Student: What does a binder need on a surface where tryptophan and phenylalanine sit among lysines, an arginine, histidines and a few acids? Greasy patches want snug, dry contact, while charges want partners. The target is a HEPN domain-containing protein from Chloroflexota, and the binder is a 79-residue minibinder.
Target sequence: MDPHRQPPQPAPRDTVAAKADQGGVIAMNQPPANQNNNPSDGHNEFFDPVAIEEYRSRSREFLTRGLAFLTEGDLYQASEKGWGAAAWMAKAVATAQGWEYSRHDQFSVVLNNASLTLGDDRLRGLRGIANDLHGNYYKREFLLNADIIGRDLNSVAELLDILEPLTGPAV
Starting binder: MSEEMKKALEILEIAVVIFEKGVATEEDYSLVNNAFDILKKNSPEVKEELEEYEKDPALEHEEVGKIIEKIIEKLRAMQ

In silico complex, binder last:
């Protein structure tokens, strides 16, 4: 089955190795069905366990690398890898649920859908933390704080754990 | 080149500098996404670059800038 939402194969990136993992949570709330056509039409076009496994693995590797960068004192990279970890898990969730995620500004929409699906309000604050890690790219180095970034990376780890059950097949 | 595509190219020529410097904001992403929507509808020549952008949600700003640069080069070659 070849879903239209192919696994990302980006231009040069930090080295990332894929690892398998899975989870599945069914929620009665409908995510943003008013977006593009909701392709939950009974096909397995959106459930691609190989791609989803790859995205989960990239997410976890990004977090591991972010923590390593933090230890090395590279605060920009630590922060960007924390963001990337969240983004890759959101991609895994969107792929598993059949949600649109082809634009970089859709991260927050995906996380809002996940929050509604799980009934878990913690995702609102964790989304903000992930966005703050992404926003550090604009800041001068003296405005970056290793303690704050470290706590934010721990929050991303929690975010990944909350999201991962949604990476199972959508009903 | 249509008027819409000329506007998209102008946006991307400004944006590429911003993304390559790593200082893109949410508004800059919005402008780029709008330009890419125009190109997706009108320019099959840059389909691969648009797919490259769409596939990876964790692209760093400089990586987005390199994608934009490839698109600009192709669009300029069409003139």
């Amino acid at each position: 089955m070849d879903p239209h939402r192919q696994p990302p194969q980006p231009a040069p990136r930090d080295t990332v190795a894929a690892k398998a993992d899975q989870g599945g949570v069914i929620a009665m709330n409908q995510p943003p069905a008013n977006q593009n056509n909701n392709p939950s039409d009974g096909h397995n076009e959106f459930f691609d366990p190989v791609a989803i496994e790859e995205y989960r693995s990239r997410s976890r590797e990004f977090l591991t690398r972010g923590l390593a960068f933090l230890t090395e004192g590279d605060l920009y990279q630590a922060s960007e890898k924390g963001w990337g970890a969240a983004a890759w898990m959101a991609k895994a969730v969107a792929t598993a649920q059949g949600w649109e995620y082809s634009r970089h500004d859709q991260f927050s929409v995906v996380l809002n859908n996940a929050s509604l699906t799980l009934g878990d309000d913690r995702l609102r604050g964790l989304r903000g933390i992930a966005n703050d890690l992404h926003g550090n790219y604009y800041k001068r180095e003296f405005l970056l704080n290793a303690d704050i970034i470290g706590r934010d990376l721990n929050s991303v780890a929690e975010l990944l754990d909350i999201l991962e059950p949604l990476t199972g097949p959508a009903v | 080149m249509s008027e819409e595509m000329k506007k998209a190219l102008e946006i991307l020529e400004i944006a590429v500098v911003i993304f390559e410097k790593g200082v893109a904001t949410e508004e800059d992403y919005s402008l780029v996404n709008n330009a890419f929507d125009i190109l997706k509808k009108n320019s099959p020549e840059v389909k691969e670059e648009l797919e490259e952008y769409e596939k990876d949600p964790a692209l760093e700003h400089e990586e987005v800038g390199k994608i934009i640069e490839k698109i600009i080069e192709k669009l300029r070659a069409m003139q």

Tutor: Keep one caution in view: the structures and the changes in binding are all computed, not measured at the bench. In the starting model, the binder's helix 2 lies by the target's R103 and H104, with D37 in a salt bridge to R103. The loop after helix 3 puts P57 and A58 against the target's W88, and E60 pairs with the target's K81. This start is the first running best.

Student: Take A58 in that loop, which rests on the target's F62, G84 and W88. True or false: with A58Y, the binder no longer binds the target as well as the running best.

Tutor: True; it is predicted to bind far less well, so A58 stays. The model can't settle on a reliable position for Y58, so there are no new contacts to read. Probably the small alanine suits a close-packed spot that has no room for a bulky ring.

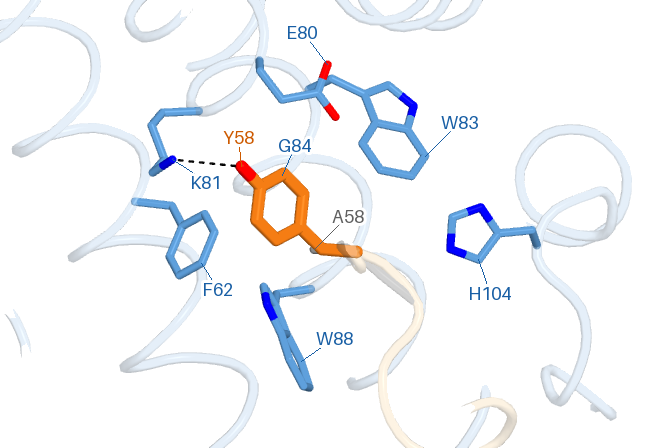
A58Y, with the old side chain in gray, the new one in orange and target residues including F62, G84 and W88 in blue. Only one of the repeated predictions is pictured each time, with dashes for its possible hydrogen bonds; the text follows the consensus of the predictions, so the two can differ.

Student: Next is Y29 on helix 2, whose ring lies against the target's H104. Could Y29G give the binder a tighter hold on the target?

Tutor: No, the predicted hold stays similar, and the running best keeps Y29. G29 has no lasting contact, but the binder shifts in the model. The backbones of L59 and H61 now hydrogen-bond to the target's Y137, while E60 comes near E80, a like charge. The new hydrogen bonds may make up for the lost ring.

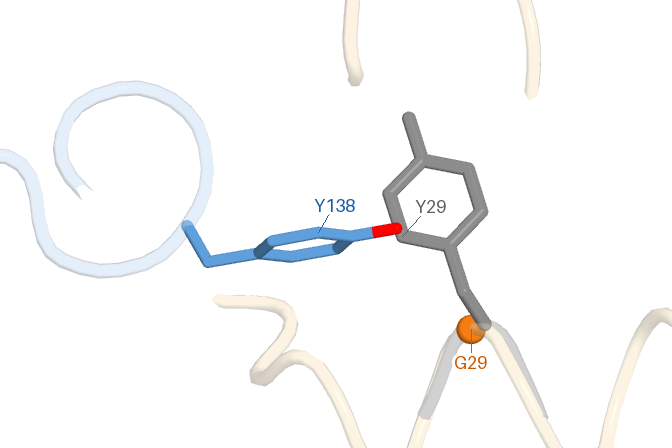
Y29G, with the old binder laid onto the new pose and the target's Y138 drawn.

Student: Now a double mutant, Y29W with S30T. Y29 touches H104, and its neighbor S30 touches nothing steadily. Evaluate the effect of the pair on the affinity of the binder for the target.

Tutor: Predicted affinity increases, by a clear step, so W29 and T30 both join the running best. W29 still lies against H104, and T30 has no steady contact yet. The binder shifts, and two contacts with H104 disappear: the packing of Y53 and the backbone hydrogen bond of D56. A larger aromatic surface at 29 may help, but the replacements came together, so neither can take the credit.

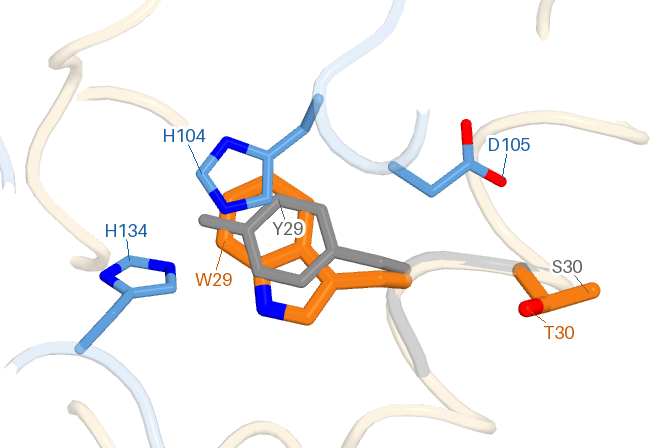
Y29W and S30T, with the old binder laid onto the new pose and the target's H104, D105 and H134 drawn.

Student: V23 sits in the loop before helix 2 and has no steady contact with the target. Would V23I be considered an affinity-maturing change?

Tutor: No, predicted affinity stays flat, and V23 is kept. I23 just grazes the target's Q9 as the pose shifts. A slightly larger greasy side chain probably gains little from brushing a polar one.

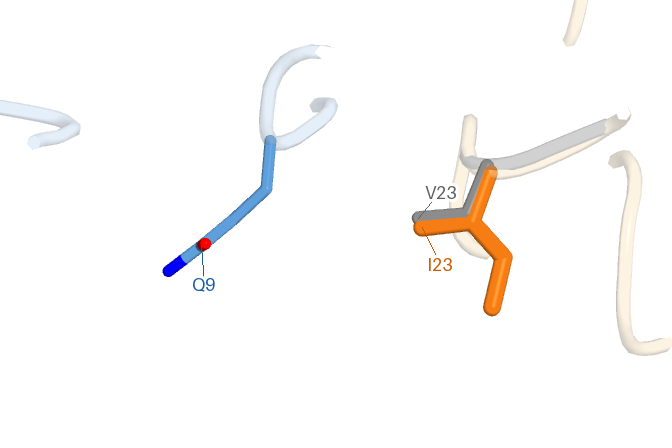
V23I, with the old binder laid onto the new pose and the target's Q9 drawn.

Student: Back on helix 2, N33 packs against the target's R103. True or false: with N33D, the binder no longer binds the target as well as the running best.

Tutor: False; it is predicted to bind far better now, and D33 joins W29 and T30 in the running best. D33 touches both R103 and H104, and its side chain hydrogen-bonds to the backbone of H104 and D105. N34 also gains a hydrogen bond to R103. The likely reason is that a negative charge suits the positive R103, enough to outweigh the awkward closeness of D33 to the target's own acid, D105.

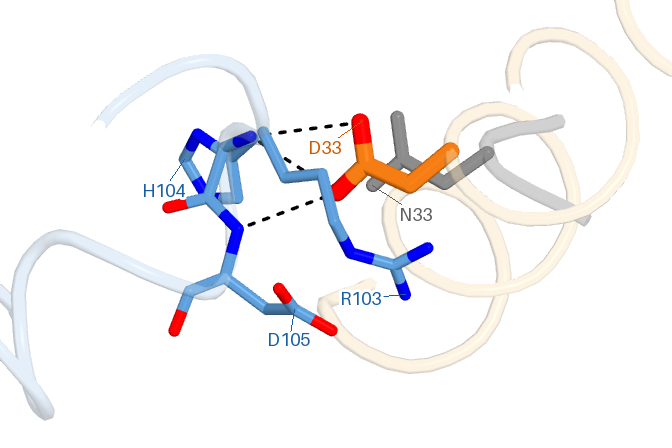
N33D, with the target's R103, H104 and D105 drawn.

Student: With D33 in place, position 29 can be tested again. W29 lies on H104. Could W29Y give the binder a tighter hold on the target?

Tutor: No, the predicted hold stays similar, so W29 remains. Y29 keeps the H104 contact and adds a hydrogen bond to the target's H134. Around it, T30 now packs on D105 and Y53 regains H104, but D33 loses its packing on H104 and E54 its backbone hydrogen bond to K91. Gains and losses seem to cancel, and either aromatic ring serves here.

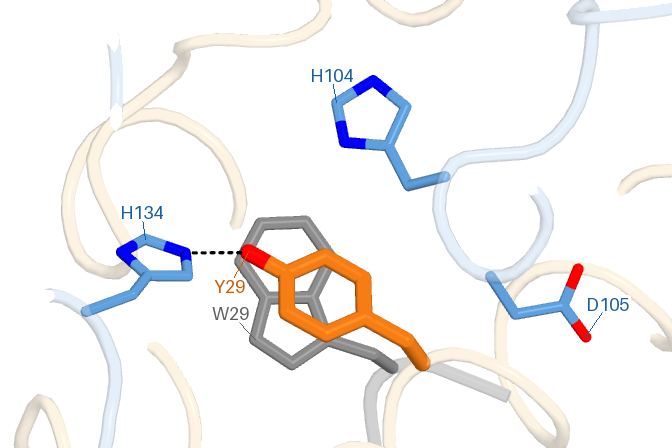
W29Y, with the target's H104, D105 and H134 drawn.

Student: G22, next to V23 in the loop, only brushes the target's Y137. Evaluate the effect of G22L on the affinity of the binder for the target.

Tutor: Predicted affinity decreases, and G22 stays. L22 makes no steady contact, and the pose shifts. Losing so faint a touch hardly accounts for the drop, so the contacts leave this result unexplained.

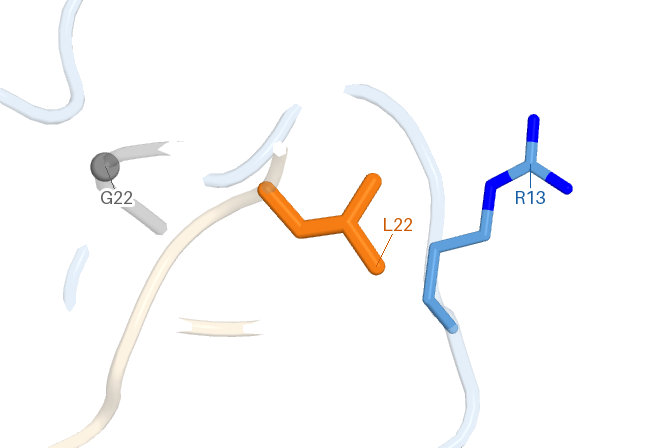
G22L, with the old binder laid onto the new pose and the target's R13 drawn.

Student: Another double mutant swaps K55E at helix 3 and E60S in the loop. K55 lightly touches the target's W88 and K91, while E60 forms the salt bridge with K81. Would the pair be considered an affinity-maturing change?

Tutor: No, it is predicted to erode affinity, so K55 and E60 both stay. The backbone at E55 hydrogen-bonds to K91, but S60 only skims E80 and Y137. Elsewhere, W29 reaches H134 and Y53 regains H104, while D33 loses its packing on H104. Serine has no charge to offer K81, which may be the cost, though this mutant can't separate the two replacements.

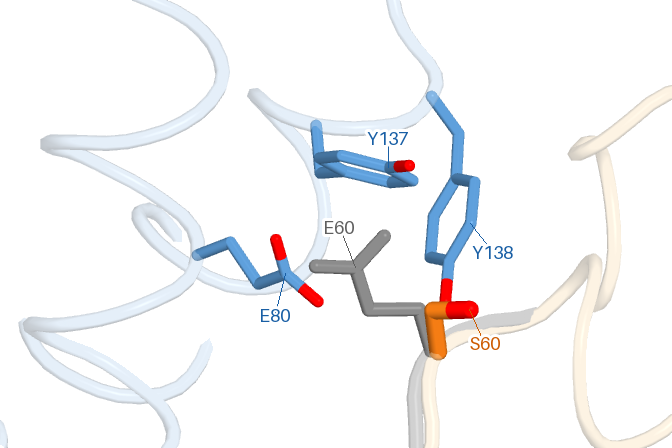
E60S from the double mutant, with the old binder laid onto the new pose and the target's E80, Y137 and Y138 drawn.

Student: K55E also appears with N34D. N34 hydrogen-bonds to R103, and K55 again has its light touch on W88 and K91. True or false: with N34D and K55E, the binder no longer binds the target as well as the running best.

Tutor: False; it is predicted to bind just as well, though not better, so neither replacement is carried forward. D34 turns the hydrogen bond into a salt bridge with R103, E55 adds a faint touch on the target's K19, and H61 packs on Y137. R103 already has D33 and D37 nearby, so a third acid may add little.

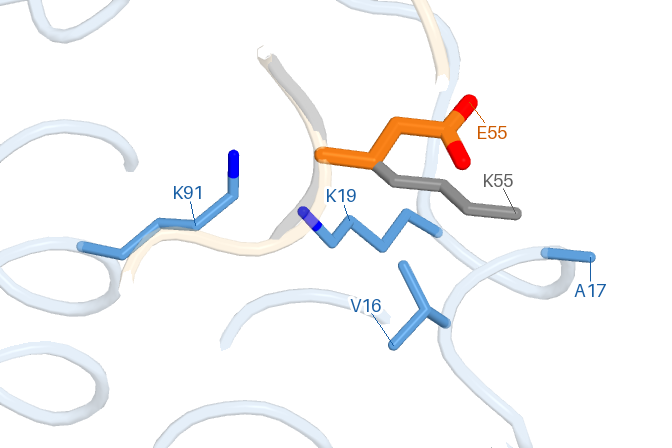
K55E from the double mutant, with the old binder laid onto the new pose and the target's V16, A17, K19 and K91 drawn.

Student: Now K21E with D33S. K21, on helix 1, has no steady contact; D33 has its packing on R103 and H104 and its hydrogen bonds to the backbone of H104 and D105. Could this pair give the binder a tighter hold on the target?

Tutor: No, a looser hold is predicted, and K21 and D33 stay. E21 still touches nothing steadily. S33 keeps only its packing on R103, while W29 gains H134. The loss of the charge at 33 is the likelier cause, but K21E was changed too, so that isn't proven.

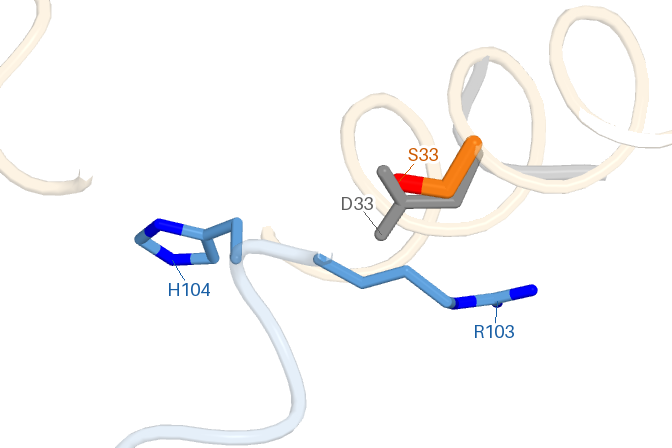
D33S from the double mutant, with the old binder laid onto the new pose and the target's R103 and H104 drawn.

Student: What about two tyrosines, W29Y with D33Y? W29 covers H104, and D33 has the contacts just described. Evaluate the effect on the affinity of the binder for the target.

Tutor: Predicted affinity decreases, and by a lot; W29 and D33 remain. Y29 merely grazes the target's Y138, Y33 packs on R103 and D105, and H61 picks up Y137. W29Y made no real difference by itself, so suspicion falls on D33Y, or on the two acting together.

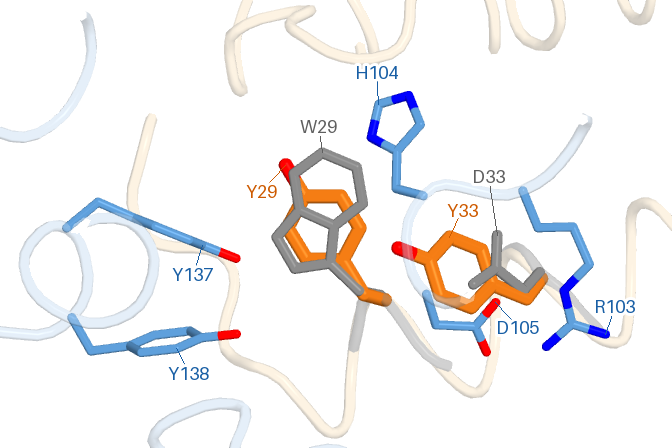
D33Y and W29Y, with the old binder laid onto the new pose and the target's R103, H104, D105, Y137 and Y138 drawn.

Student: Then test D33Y alone, replacing the acid that packs on R103 and H104 and hydrogen-bonds to the backbone of H104 and D105. Would it be considered an affinity-maturing change?

Tutor: No, it is predicted to erode affinity heavily, so D33 holds its place. Y33 is hardly idle: it packs on R103, H104 and D105 and hydrogen-bonds to H104. H61 also gains Y137, but N34 loses its hydrogen bond to R103. Plenty of contact doesn't rescue it, probably because tyrosine brings no negative charge to R103.

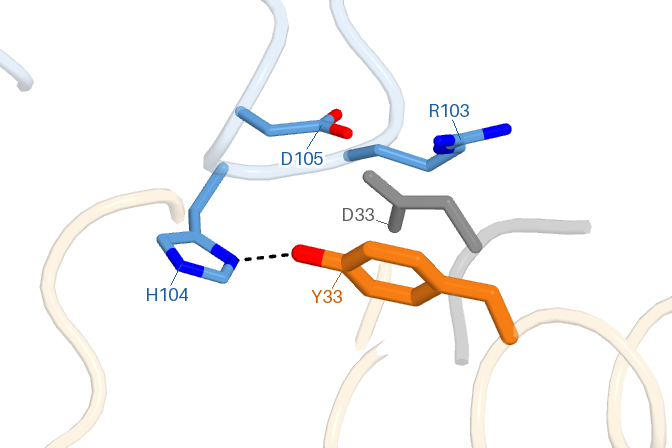
D33Y, with the target's R103, H104 and D105 drawn.

Student: Next, T30S with D33N. T30 now hydrogen-bonds to the target's D105, and D33 has the contacts we've covered. True or false: with this pair, the binder no longer binds the target as well as the running best.

Tutor: True; it is predicted to bind far less well, and T30 and D33 stay. S30 has no steady contact, N33 packs only on R103, and N34 loses its hydrogen bond to R103. Asparagine is close to aspartate in size but uncharged, which again points to the charge, although T30S may share the blame.

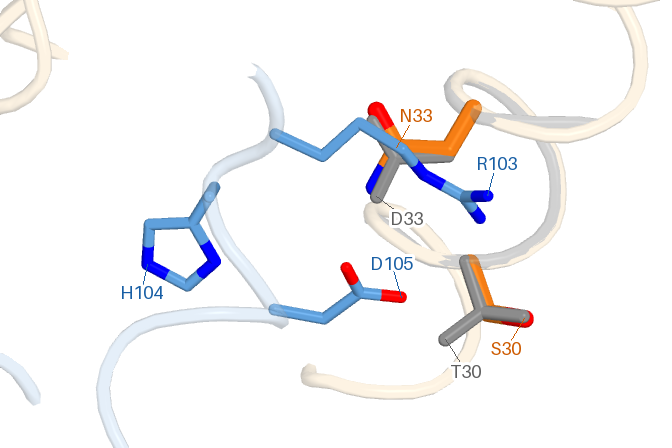
D33N and T30S, with the old binder laid onto the new pose and the target's R103, H104 and D105 drawn.

Student: E60S comes back by itself, replacing the partner of K81. Could it give the binder a tighter hold on the target?

Tutor: No, a looser hold is predicted, so E60 is kept. S60 only skims E80, and a new hydrogen bond from H61 to Y138 doesn't make up the difference. With nothing else changed, the lost salt bridge to K81 is the likely reason.

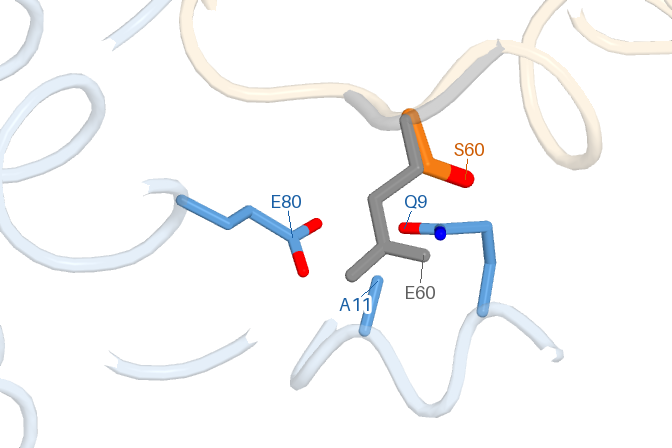
E60S, with the old binder laid onto the new pose and the target's Q9, A11 and E80 drawn.

Student: And Y53 on helix 3, which lightly touches the target's S102 and H104? Evaluate the effect of Y53S on the affinity of the binder for the target.

Tutor: Predicted affinity decreases sharply, and Y53 stays. S53 manages only a faint touch on H104. Serine gives up the large aromatic surface, which may matter, but such light contacts don't fully explain so big a drop.

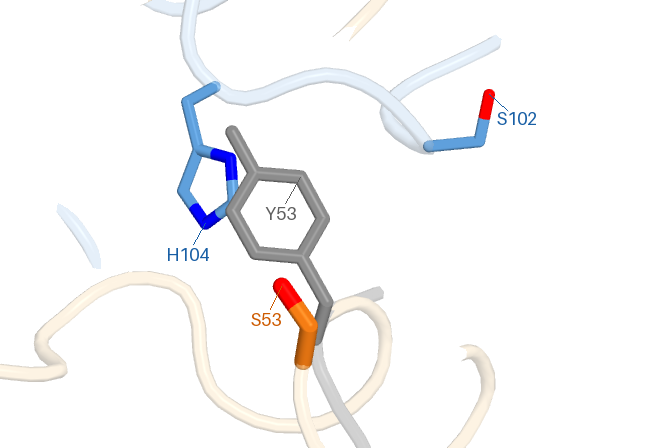
Y53S, with the target's S102 and H104 drawn.

Student: So which design comes out on top?

Tutor: The one carrying Y29W, S30T and N33D, predicted to bind far better than the start.
Final binder: MSEEMKKALEILEIAVVIFEKGVATEEDWTLVDNAFDILKKNSPEVKEELEEYEKDPALEHEEVGKIIEKIIEKLRAMQ

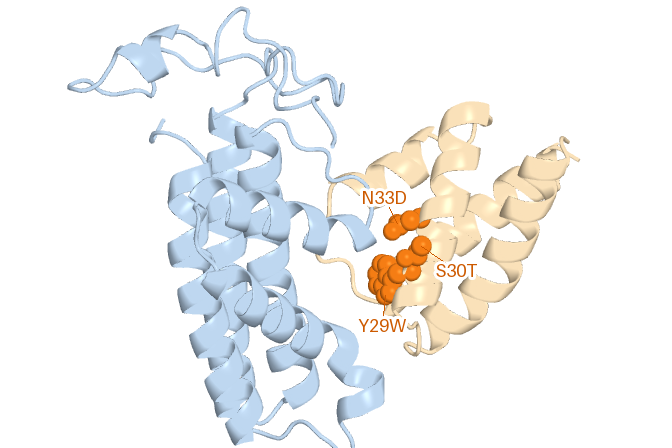
The whole final complex, with the target in pale blue, the binder in pale orange and the side chains that differ from the start as orange spheres.

Student: What, then, does this target want from a binder?

Tutor: Above all, the predictions favor an acid at 33, facing R103 and H104. Serine, asparagine and tyrosine there all come with losses, though only tyrosine was tried alone against D33. D37 also pairs with R103, but it was never varied. At 60, they favor a glutamate for K81; serine alone costs affinity.

Student: And the greasy part?

Tutor: Keep 58 small, since A58 sits against F62, G84 and W88 and tyrosine fares badly there. P57 beside it touches A87, W88, K91 and Y101, but is untested. Keep the tyrosine at 53, even though its contacts look modest. At 29, tryptophan and tyrosine score alike in the later background, and even glycine matched tyrosine in the starting one, so the ring is an option rather than a rule. Threonine at 30 hydrogen-bonds to D105 in the final model, but its own worth is never isolated.

Student: So what should a designer avoid?

Tutor: Bulk at 58, leucine at G22, and trading a well-placed charge for mere contact. D33Y teaches that best: it touches plenty of the target, yet is predicted to bind far less well.